# Designing a minibinder against an ArsR family regulator

The target is an ArsR family transcriptional regulator from Methylobacterium.

Target sequence: MVEHSPQKLDGVFHALADRTRRAMVDQLASGQRTVSELAAPHAMSLAAASKHVRVLEEAGLLRRAVEGRVHRCSLERQPLVQALSWLRTYTAFWDERLDALDDLLNDEHDDDRN

Starting binder sequence: SRRLRRRRRRLRRIRRLIRRARRRIQREGREASESAESPEEKRILDAIYARPDERVEGFERRLSELERELRAQQ

This is the structural model for those sequences.
């Protein structure tokens, strides 16, 4: 029944605060990757890439499947959906209310034209 | 003049609405920032509330211009 775990949201935002990790999420959105494949575009060591992968995994954004010696990483989208829902709680409400105030102010300027 | 009195009332109402929105945005922004569990979450929440804060500041400037124009007509 727990929908809004503060630790999960905190982990997601921590994981996404890094440019390299956001790029890795983009890579995973198009299909599974090994850690080596995730590292390659960033010109980083396997050890450095593994640290990023671990942060993504701890945030629940990355799922690892072990096939022999190969670890295949895939994107888990559900934590992103939860983070988006949380963000929309704050942004949608005020956008709507402030748009209404903007309209009232525009109406007062339009009255001067007529 | 009746036209000026009606406009004065409308501008006062708009000012009250803007002030109420400002207070709520600032209160909610503080509460969100204080409840953040990481520096990253705090930065995101602060950024979320910076946008409505900036919009309200713009509304206040536009309203002040209208209020000055109204006073000049009196």
């Amino acid at each position: 029944m727990v929908e809004h775990s503060p630790q999960k949201l905190d982990g997601v935002f921590h994981a996404l605060a890094d440019r390299t990790r956001r790029a890795m999420v983009d890579q995973l959105a198009s299909g599974q990757r090994t850690v080596s494949e995730l590292a390659a575009p960033h010109a980083m060591s396997l050890a450095a890439a593994s640290k990023h992968v671990r942060v993504l995994e701890e945030a629940g954004l990355l799922r690892r499947a072990v096939e022999g010696r190969v670890h295949r990483c895939s994107l888990e989208r559900q934590p992103l959906v939860q983070a988006l829902s949380w963000l929309r709680t704050y942004t949608a409400f005020w956008d709507e209310r402030l748009d209404a105030l903007d309209d009232l102010l525009n109406d007062e300027h339009d009255d001067d034209r007529n | 003049s009746r036209r000026l009195r009606r406009r004065r009332r409308r501008l006062r109402r708009i000012r009250r609405l803007i002030r109420r929105a400002r207070r709520r945005i600032q209160r909610e922004g503080r509460e969100a920032s204080e409840s953040a569990e990481s520096p990253e979450e705090k930065r995101i929440l602060d950024a979320i509330y910076a946008r409505p804060d900036e919009r309200v500041e713009g509304f206040e400037r536009r309203l002040s211009e209208l209020e000055r124009e109204l006073r000049a007509q009196q």

Every structure and binding change described here is a computational prediction, not an experimental observation.

## The aromatic patches and the surface around target L98

Step 1 makes three swaps in helix 1 of the starting binder, the first incumbent: R to F at position 3, E to Y at position 28 and A to L at position 32. What they produce is weaker predicted binding. Binder E28 lies against target W94 and hydrogen bonds to it, whereas Y28 keeps only the packing. Neither F3 nor L32 finds a lasting partner, and binder R24 and V56 lose touch with target F93 and L98, respectively. The missing hydrogen bond is one plausible cause.

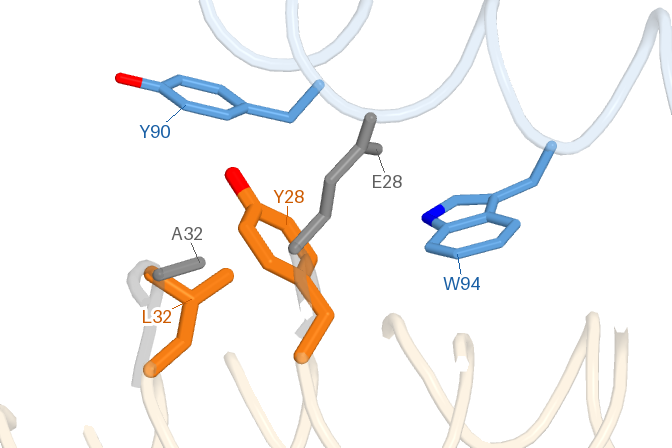
E to Y at position 28 and A to L at position 32 near target Y90 and W94, with old side chains gray, new ones orange and target residues blue. The close-ups each come from a single predicted structure, whose polar contacts are dashed; some don't hold up in repeat predictions, and the text doesn't count them.

Step 2 tries R to W at position 10, E to K at position 37 and R to V at position 55. In predicted binding, the incumbent has a large advantage. Its R10, on helix 1, forms a salt bridge with target E108, while its R55, on helix 2, rests on target L98 and pairs with D99. Loop position 37 has no stable contact. The variant cannot be placed reliably on the target, so blaming the removed arginines is an inference.

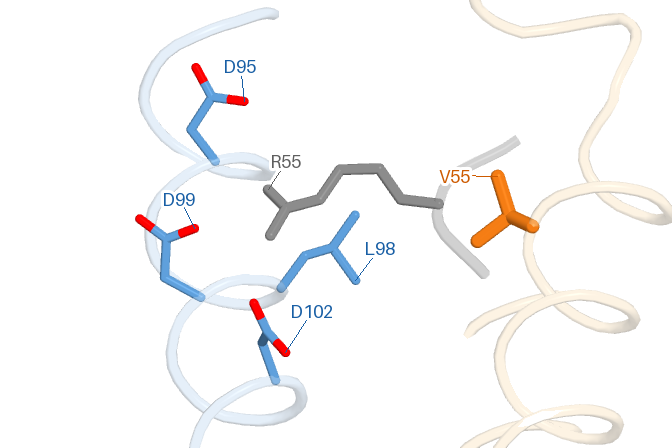
R to V at position 55, overlaid on the incumbent's pose, with target D95, L98, D99 and D102.

Step 3 stays on helix 2: E to W at position 41, R to N at position 55 and V to A at position 56. With these installed, the design is expected to prove a far inferior binder. In the incumbent, E41 touches target F13, and both R55 and V56 cover target L98. No dependable complex emerges for the variant. Losing R55 is the common thread with step 2, though the other swaps may contribute.

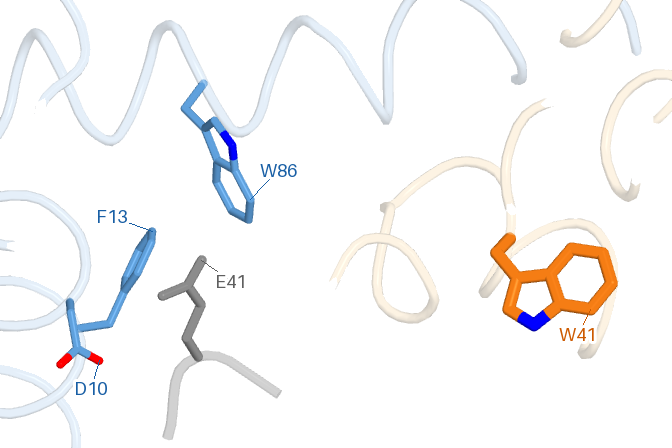
E to W at position 41, overlaid on the incumbent's pose, with target D10, F13 and W86.

Step 4 combines R to E at position 24, E to S at position 40 and I to V at position 44. Computationally, this variant binds comparably to the incumbent, which stays. On helix 1, E24 replaces a like-charge approach to target R97 with a salt bridge but gives up target F93. On helix 2, S40 touches target F13 in place of H14 and A17, losing the hydrogen bond to H14, and V44 still reaches F13. Gains and losses may cancel, or each may be small.

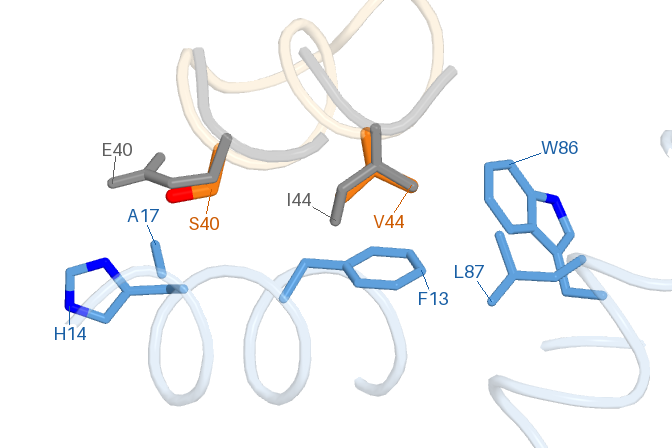
E to S at position 40 and I to V at position 44, with target F13, H14, A17, W86 and L87.

Step 5 brings R to Q at position 3, S to V at position 38 and F to K at position 59. The predicted result is weaker binding. Binder F59, on helix 2, sits among target L98, L101, D102 and L105. K59 still reaches the leucines and pairs with D102, but binder R62 loses its own bridge to that aspartate. A charge probably suits this greasy site less well than a ring does. Binder Q3 and V38 make no persistent contact.

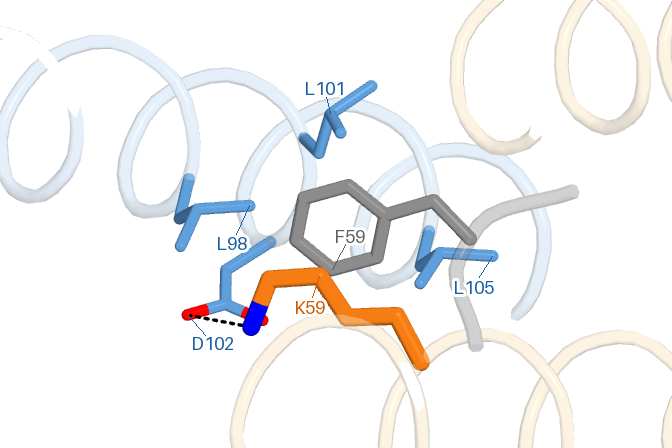
F to K at position 59 among target L98, L101, D102 and L105.

## The ends of the interface: target E108 and D10

Step 6 is a single swap in helix 1, R to V at position 7. Set against the incumbent, the variant is at a disadvantage in predicted binding. Binder R7 forms salt bridges with target E108 and D112 and a hydrogen bond to the E108 backbone. A valine side chain can do none of this, which likely explains the loss, although the variant's placement is uncertain.

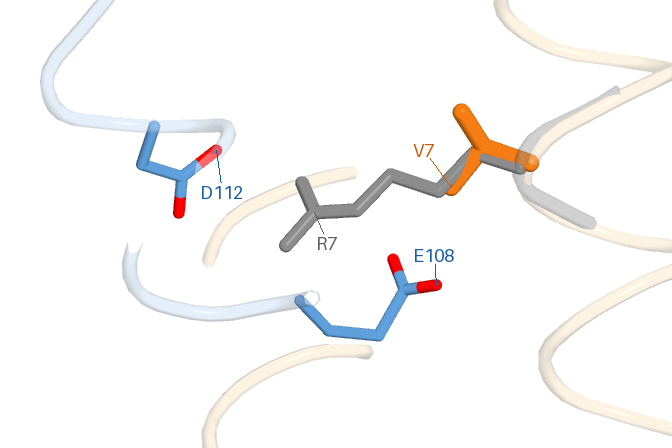
R to V at position 7, overlaid on the incumbent's pose, with target E108 and D112.

Step 7 introduces I to Y at position 14, E to R at position 41 and P to L at position 52. With these in place, the design is predicted to be a superior binder, and it becomes the incumbent. On helix 1, Y14 keeps target L104 and trades L105 for packing and a hydrogen bond with E108. Binder position 41 leaves target F13 to lie along L9, D10 and W86, its new positive charge pairing with D10.

Binder L52 packs against target W94, which the proline only grazes, and removing a proline may also steady helix 2. Nearby, binder I44 gains target W86, and binder I48 shifts from target L87 to T91. All three swaps are carried forward, but none can be credited alone.

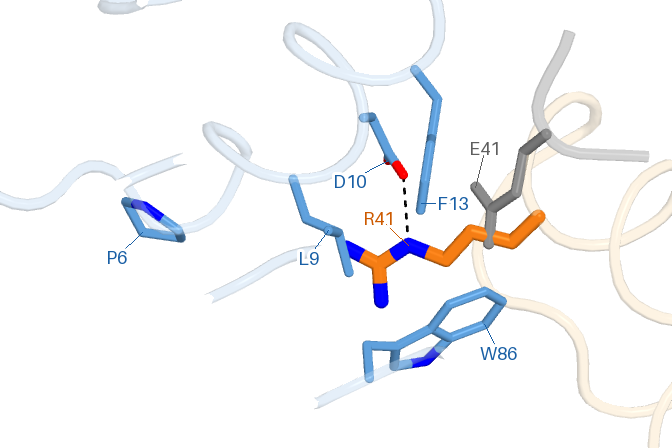
E to R at position 41, with target P6, L9, D10, F13 and W86.

Step 8 changes only E to I at position 40. Computationally, the variant binds more favorably than the incumbent, and it takes over. In the step 7 design, E40 merely brushes target F13 from the start of helix 2. I40 settles against target D10, F13 and H14. A branched hydrophobic side chain probably covers this patch better, and removing a negative charge near target D10 may help too.

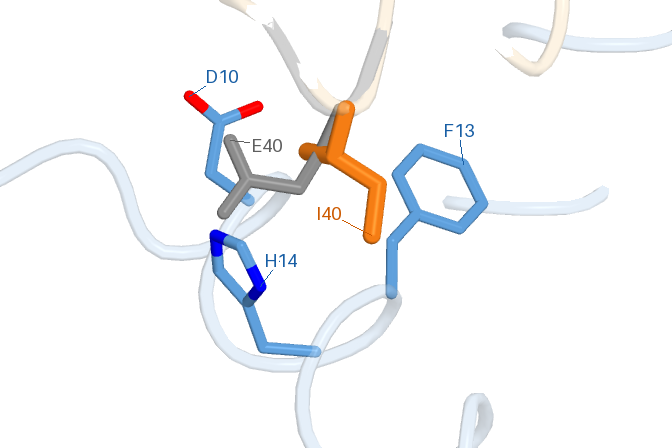
E to I at position 40 beside target D10, F13 and H14.

Step 9 moves one helical turn along, with I to S at position 44. What this swap produces is much weaker predicted binding. Binder I44 spans target F13 and W86, while S44 reaches only W86. Binder R41 also stops packing against target D10, and a new bridge from binder R55 to target D102 does not compensate. Serine seems too small and polar for these rings, whereas the valine of step 4 keeps F13 covered.

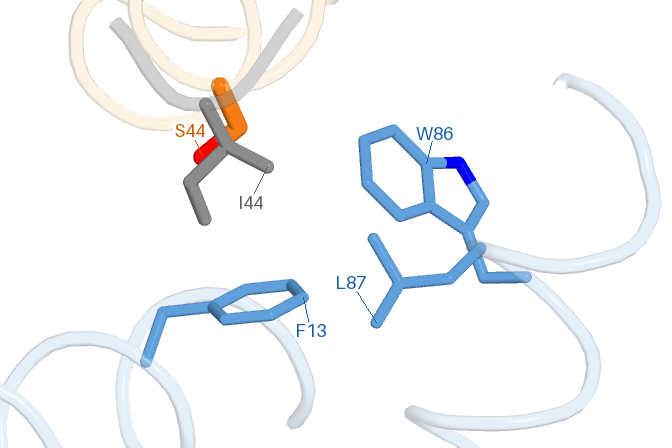
I to S at position 44, with target F13, W86 and L87.

## The acidic flanks: target D99, D102, E108 and D10

Step 10 tests R to L at position 55 by itself. The predicted advantage goes to the incumbent by a wide margin. Leucine could in principle cover target L98 as binder R55 does, but it cannot pair with target D99, and the variant has no trustworthy bound arrangement. This isolates the position shared by steps 2 and 3 and suggests that arginine's charge, its reach or both are needed.

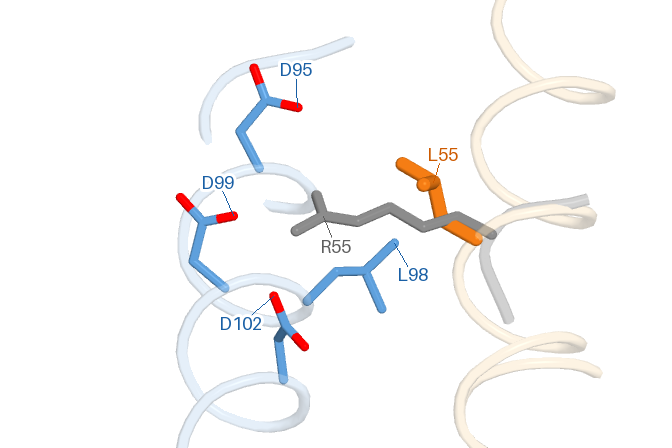
R to L at position 55, overlaid on the incumbent's pose, with target D95, L98, D99 and D102.

Step 11 makes R to S at position 10, S to L at position 38 and E to D at position 65. So altered, the design is expected to be a far inferior binder. Binder S10 loses the salt bridge to target E108, and L38, in the loop, loses serine's hydrogen bond to target D10. Position 65 has no steady partner either way. Binder L17, I40 and R41 also let go of target L101, H14 and L9, respectively. Losing polar anchors at both ends may loosen the whole interface.

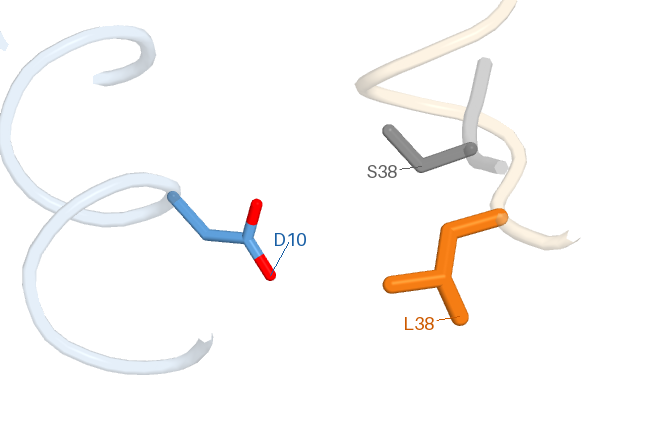
S to L at position 38 next to target D10.

Step 12 joins I to V at position 40, R to M at position 55 and R to I at position 62. In the computation, this variant binds very unfavorably compared with the incumbent. Binder R62, on helix 2, pairs with target D102, rests on L105 and hydrogen bonds to N106. The swaps strip those polar groups, remove the partner of target D99 and shorten the side chain over target F13. The new contacts cannot be read with confidence, and step 10 suggests that losing R55 could be enough.

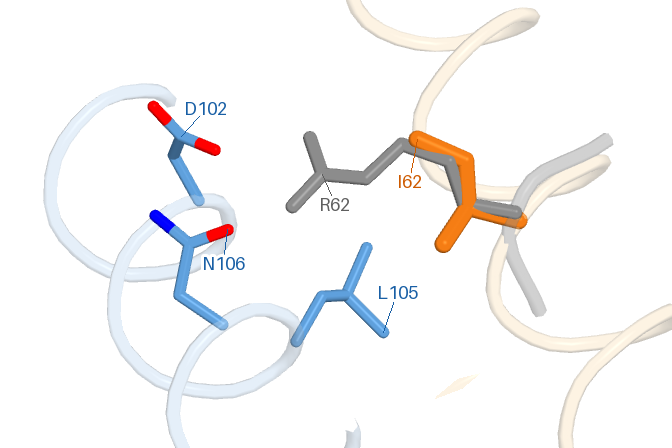
R to I at position 62, overlaid on the incumbent's pose, with target D102, L105 and N106.

Step 13 tries L to K at position 17, E to D at position 37 and L to F at position 66. These leave predicted binding essentially unaltered, and the incumbent stays. Binder K17 still touches target L101, presumably through its hydrocarbon stem, and D37 remains unengaged. Late in helix 2, F66 adds target L105 and H109 to the existing E108 contact. That gain may be offset elsewhere: binder R7 loses its hydrogen bond to the target backbone, and binder Y14 and Y49 lose packing on target E108 and Y90.

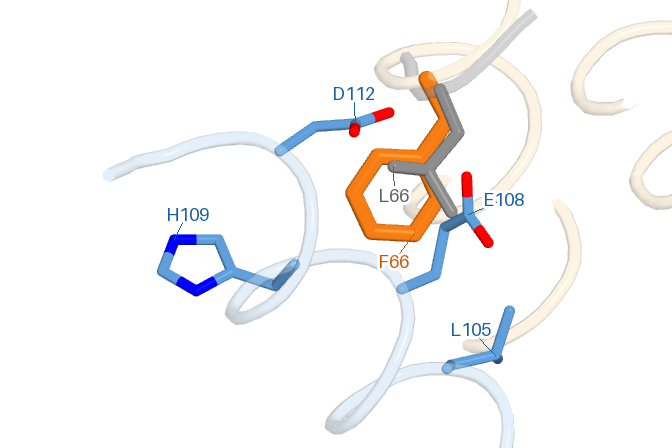
L to F at position 66, with target L105, E108, H109 and D112.

Step 14 is the lone swap R to I at position 41. Between variant and incumbent, the prediction strongly favors the incumbent. Binder I41 keeps target W86 and picks up F13, but gives up L9 and D10, salt bridge included. Hydrophobic contact with the rings apparently cannot replace a long, positive side chain reaching target D10, even though isoleucine suits neighboring position 40.

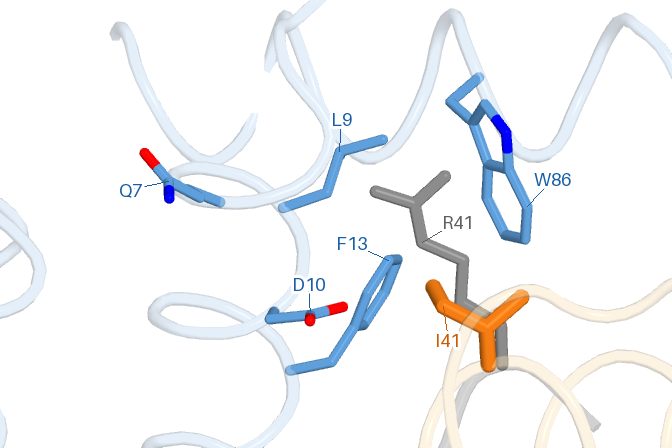
R to I at position 41, with target Q7, L9, D10, F13 and W86.

## Target Y90 and the leucine stripe from L98 to L105

Step 15 alters helix 2 with Y to I at position 49, F to Y at position 59 and R to W at position 62. With these installed, the design is predicted to prove a much poorer binder. The swaps remove the ring lying on target Y90, add a hydroxyl where binder F59 meets the target's leucines, and take away the arginine that engages target D102 and N106. Any of these could hurt, and with no reliable model of the complex the cause stays open.

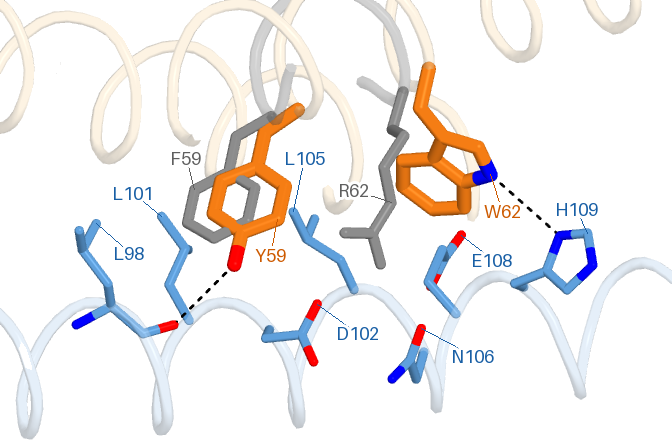
F to Y at position 59 and R to W at position 62, with target L98, L101, D102, L105, N106, E108 and H109.

Step 16 combines Y to M at position 14, L to F at position 45 and E to D at position 69. Computationally, the variant binds less favorably than the incumbent. Binder M14 keeps target L104 and E108 and adds L105, while F45, on helix 2, touches target W86 and Y90 just as leucine does. However, binder R41 loses target L9 and W86, and binder Y49 loses target Y90, perhaps crowded by the new ring. Binder D69 also sits near target D112, where like charges may repel.

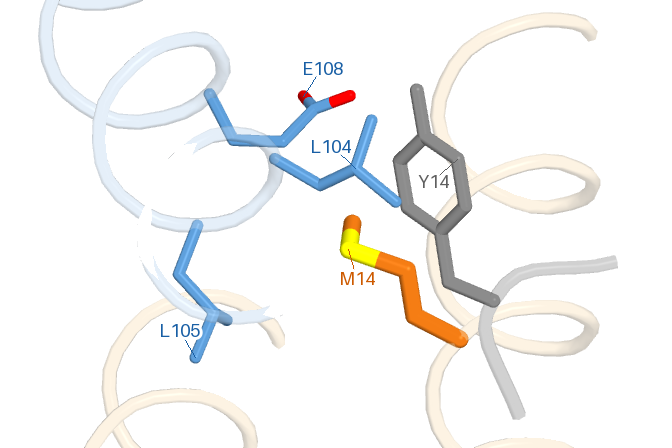
Y to M at position 14 beside target L104, L105 and E108.

Step 17 brings R to E at position 24, L to F at position 45 and F to L at position 59. What they yield in the model is weaker binding. Binder L59 retains the partners of F59, while E24 keeps target W94 but drops F93. F45 holds leucine's contacts, yet once more binder R41 loses target W86 and binder Y49 loses target Y90. Some contacts are gained elsewhere. The repeated losses cast suspicion on F45, although no step tests it alone.

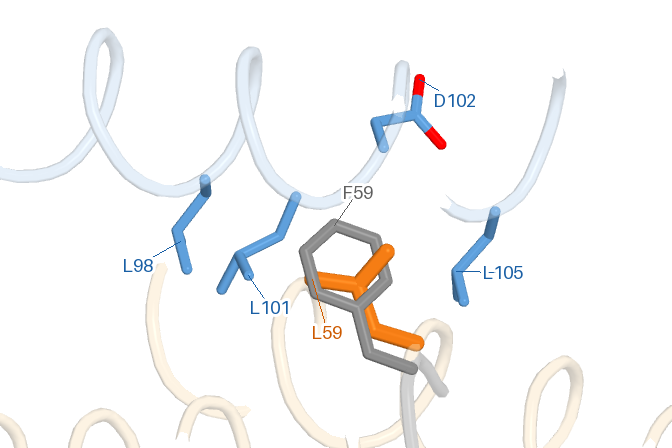
F to L at position 59 among target L98, L101, D102 and L105.

Step 18 reworks helix 1 with Y to R at position 14, R to E at position 24 and R to A at position 27. Against the incumbent, predicted binding is a tie, and the swaps are not kept. Binder R14 preserves the packing on target L104 and E108 and adds a salt bridge to E108. Binder E24 exchanges target F93 for a bridge to R97, and position 27 stays out of steady contact. The extra ion pairs bring no net benefit, possibly because packing is lost, including that of binder L17 on target L101.

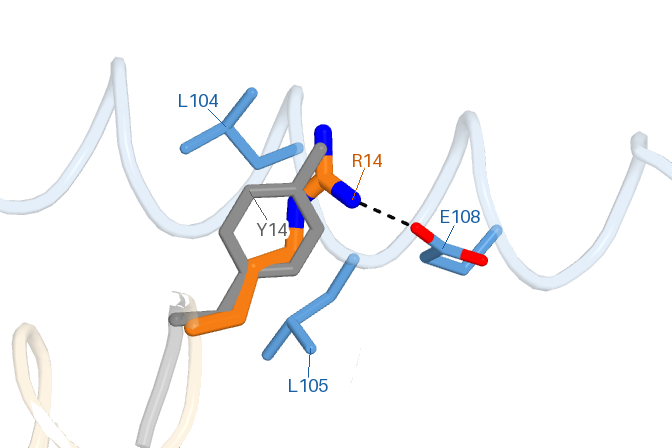
Y to R at position 14 beside target L104, L105 and E108.

Step 19 makes I to A at position 18, E to Q at position 65 and L to Q at position 66. Carrying these, the design is expected to be an equivalent binder, so the incumbent remains. On helix 1, A18 nearly loses isoleucine's contact with target L101. Binder Q66 moves from target E108 to L105, hydrogen bonding to its backbone, and Q65 has no lasting partner. New bridges from binder R55 to target D95 and D102 may balance contacts lost by binder R7, L11 and Y49.

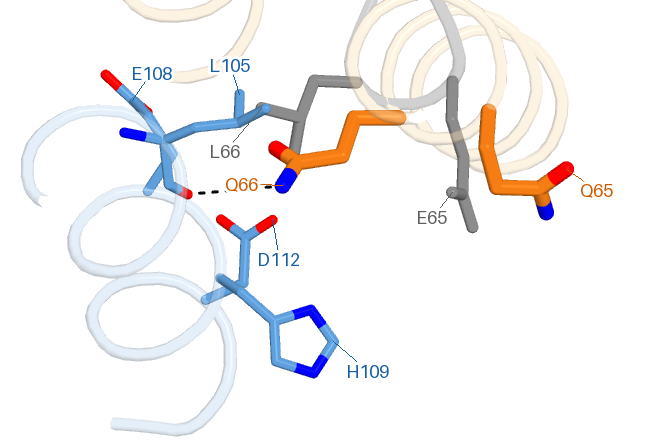
L to Q at position 66 and E to Q at position 65, with target L105, E108, H109 and D112.

## The whole interface

The best design overall is the incumbent from step 8, predicted to bind far better than the start. It carries I to Y at position 14, E to I at position 40, E to R at position 41 and P to L at position 52, and its interface is modelled with confidence.

Final binder sequence: SRRLRRRRRRLRRYRRLIRRARRRIQREGREASESAESPIRKRILDAIYARLDERVEGFERRLSELERELRAQQ

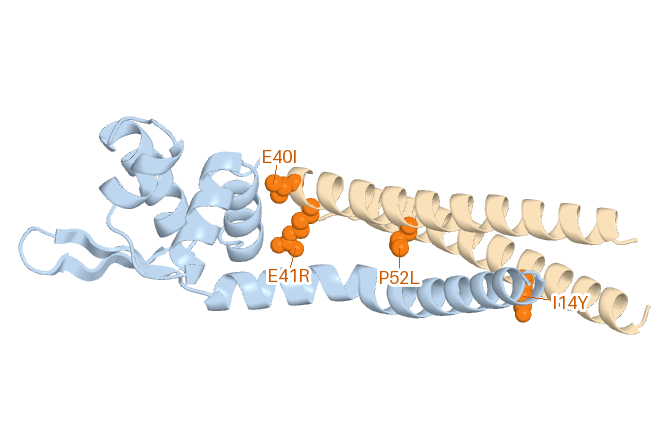
The final complex, with the target pale blue, the binder pale orange and side chains that differ from the start as orange spheres.

The predictions favor a hydrophobic binder face edged with arginines that meet the target's acidic residues. Single swaps give the firmest support: binder R55 at target D99, binder R41 at target D10 and, less dramatically, binder R7 at target E108. An aliphatic replacement lowers predicted binding at each. Binder R10, S38 and R62 also look worth keeping, on evidence from combined swaps only.

For packing, the predictions favor branched hydrophobic side chains at binder positions 40 and 44, over target F13 and its neighbors. The final binder also sets L45 and Y49 on target Y90, L52 and the hydrogen-bonding E28 on target W94, and Y14 and F59 along the target's leucines, though their separate contributions are untested. Binder positions 17, 18, 24 and 66 accept changes in some combinations without a predicted gain.

The predictions argue against removing the anchoring arginines or placing serine at position 44. More tentatively, they disfavor phenylalanine at position 45 and replacing F59. An added salt bridge or a larger ring does not reliably improve predicted binding when existing contacts are lost along the way.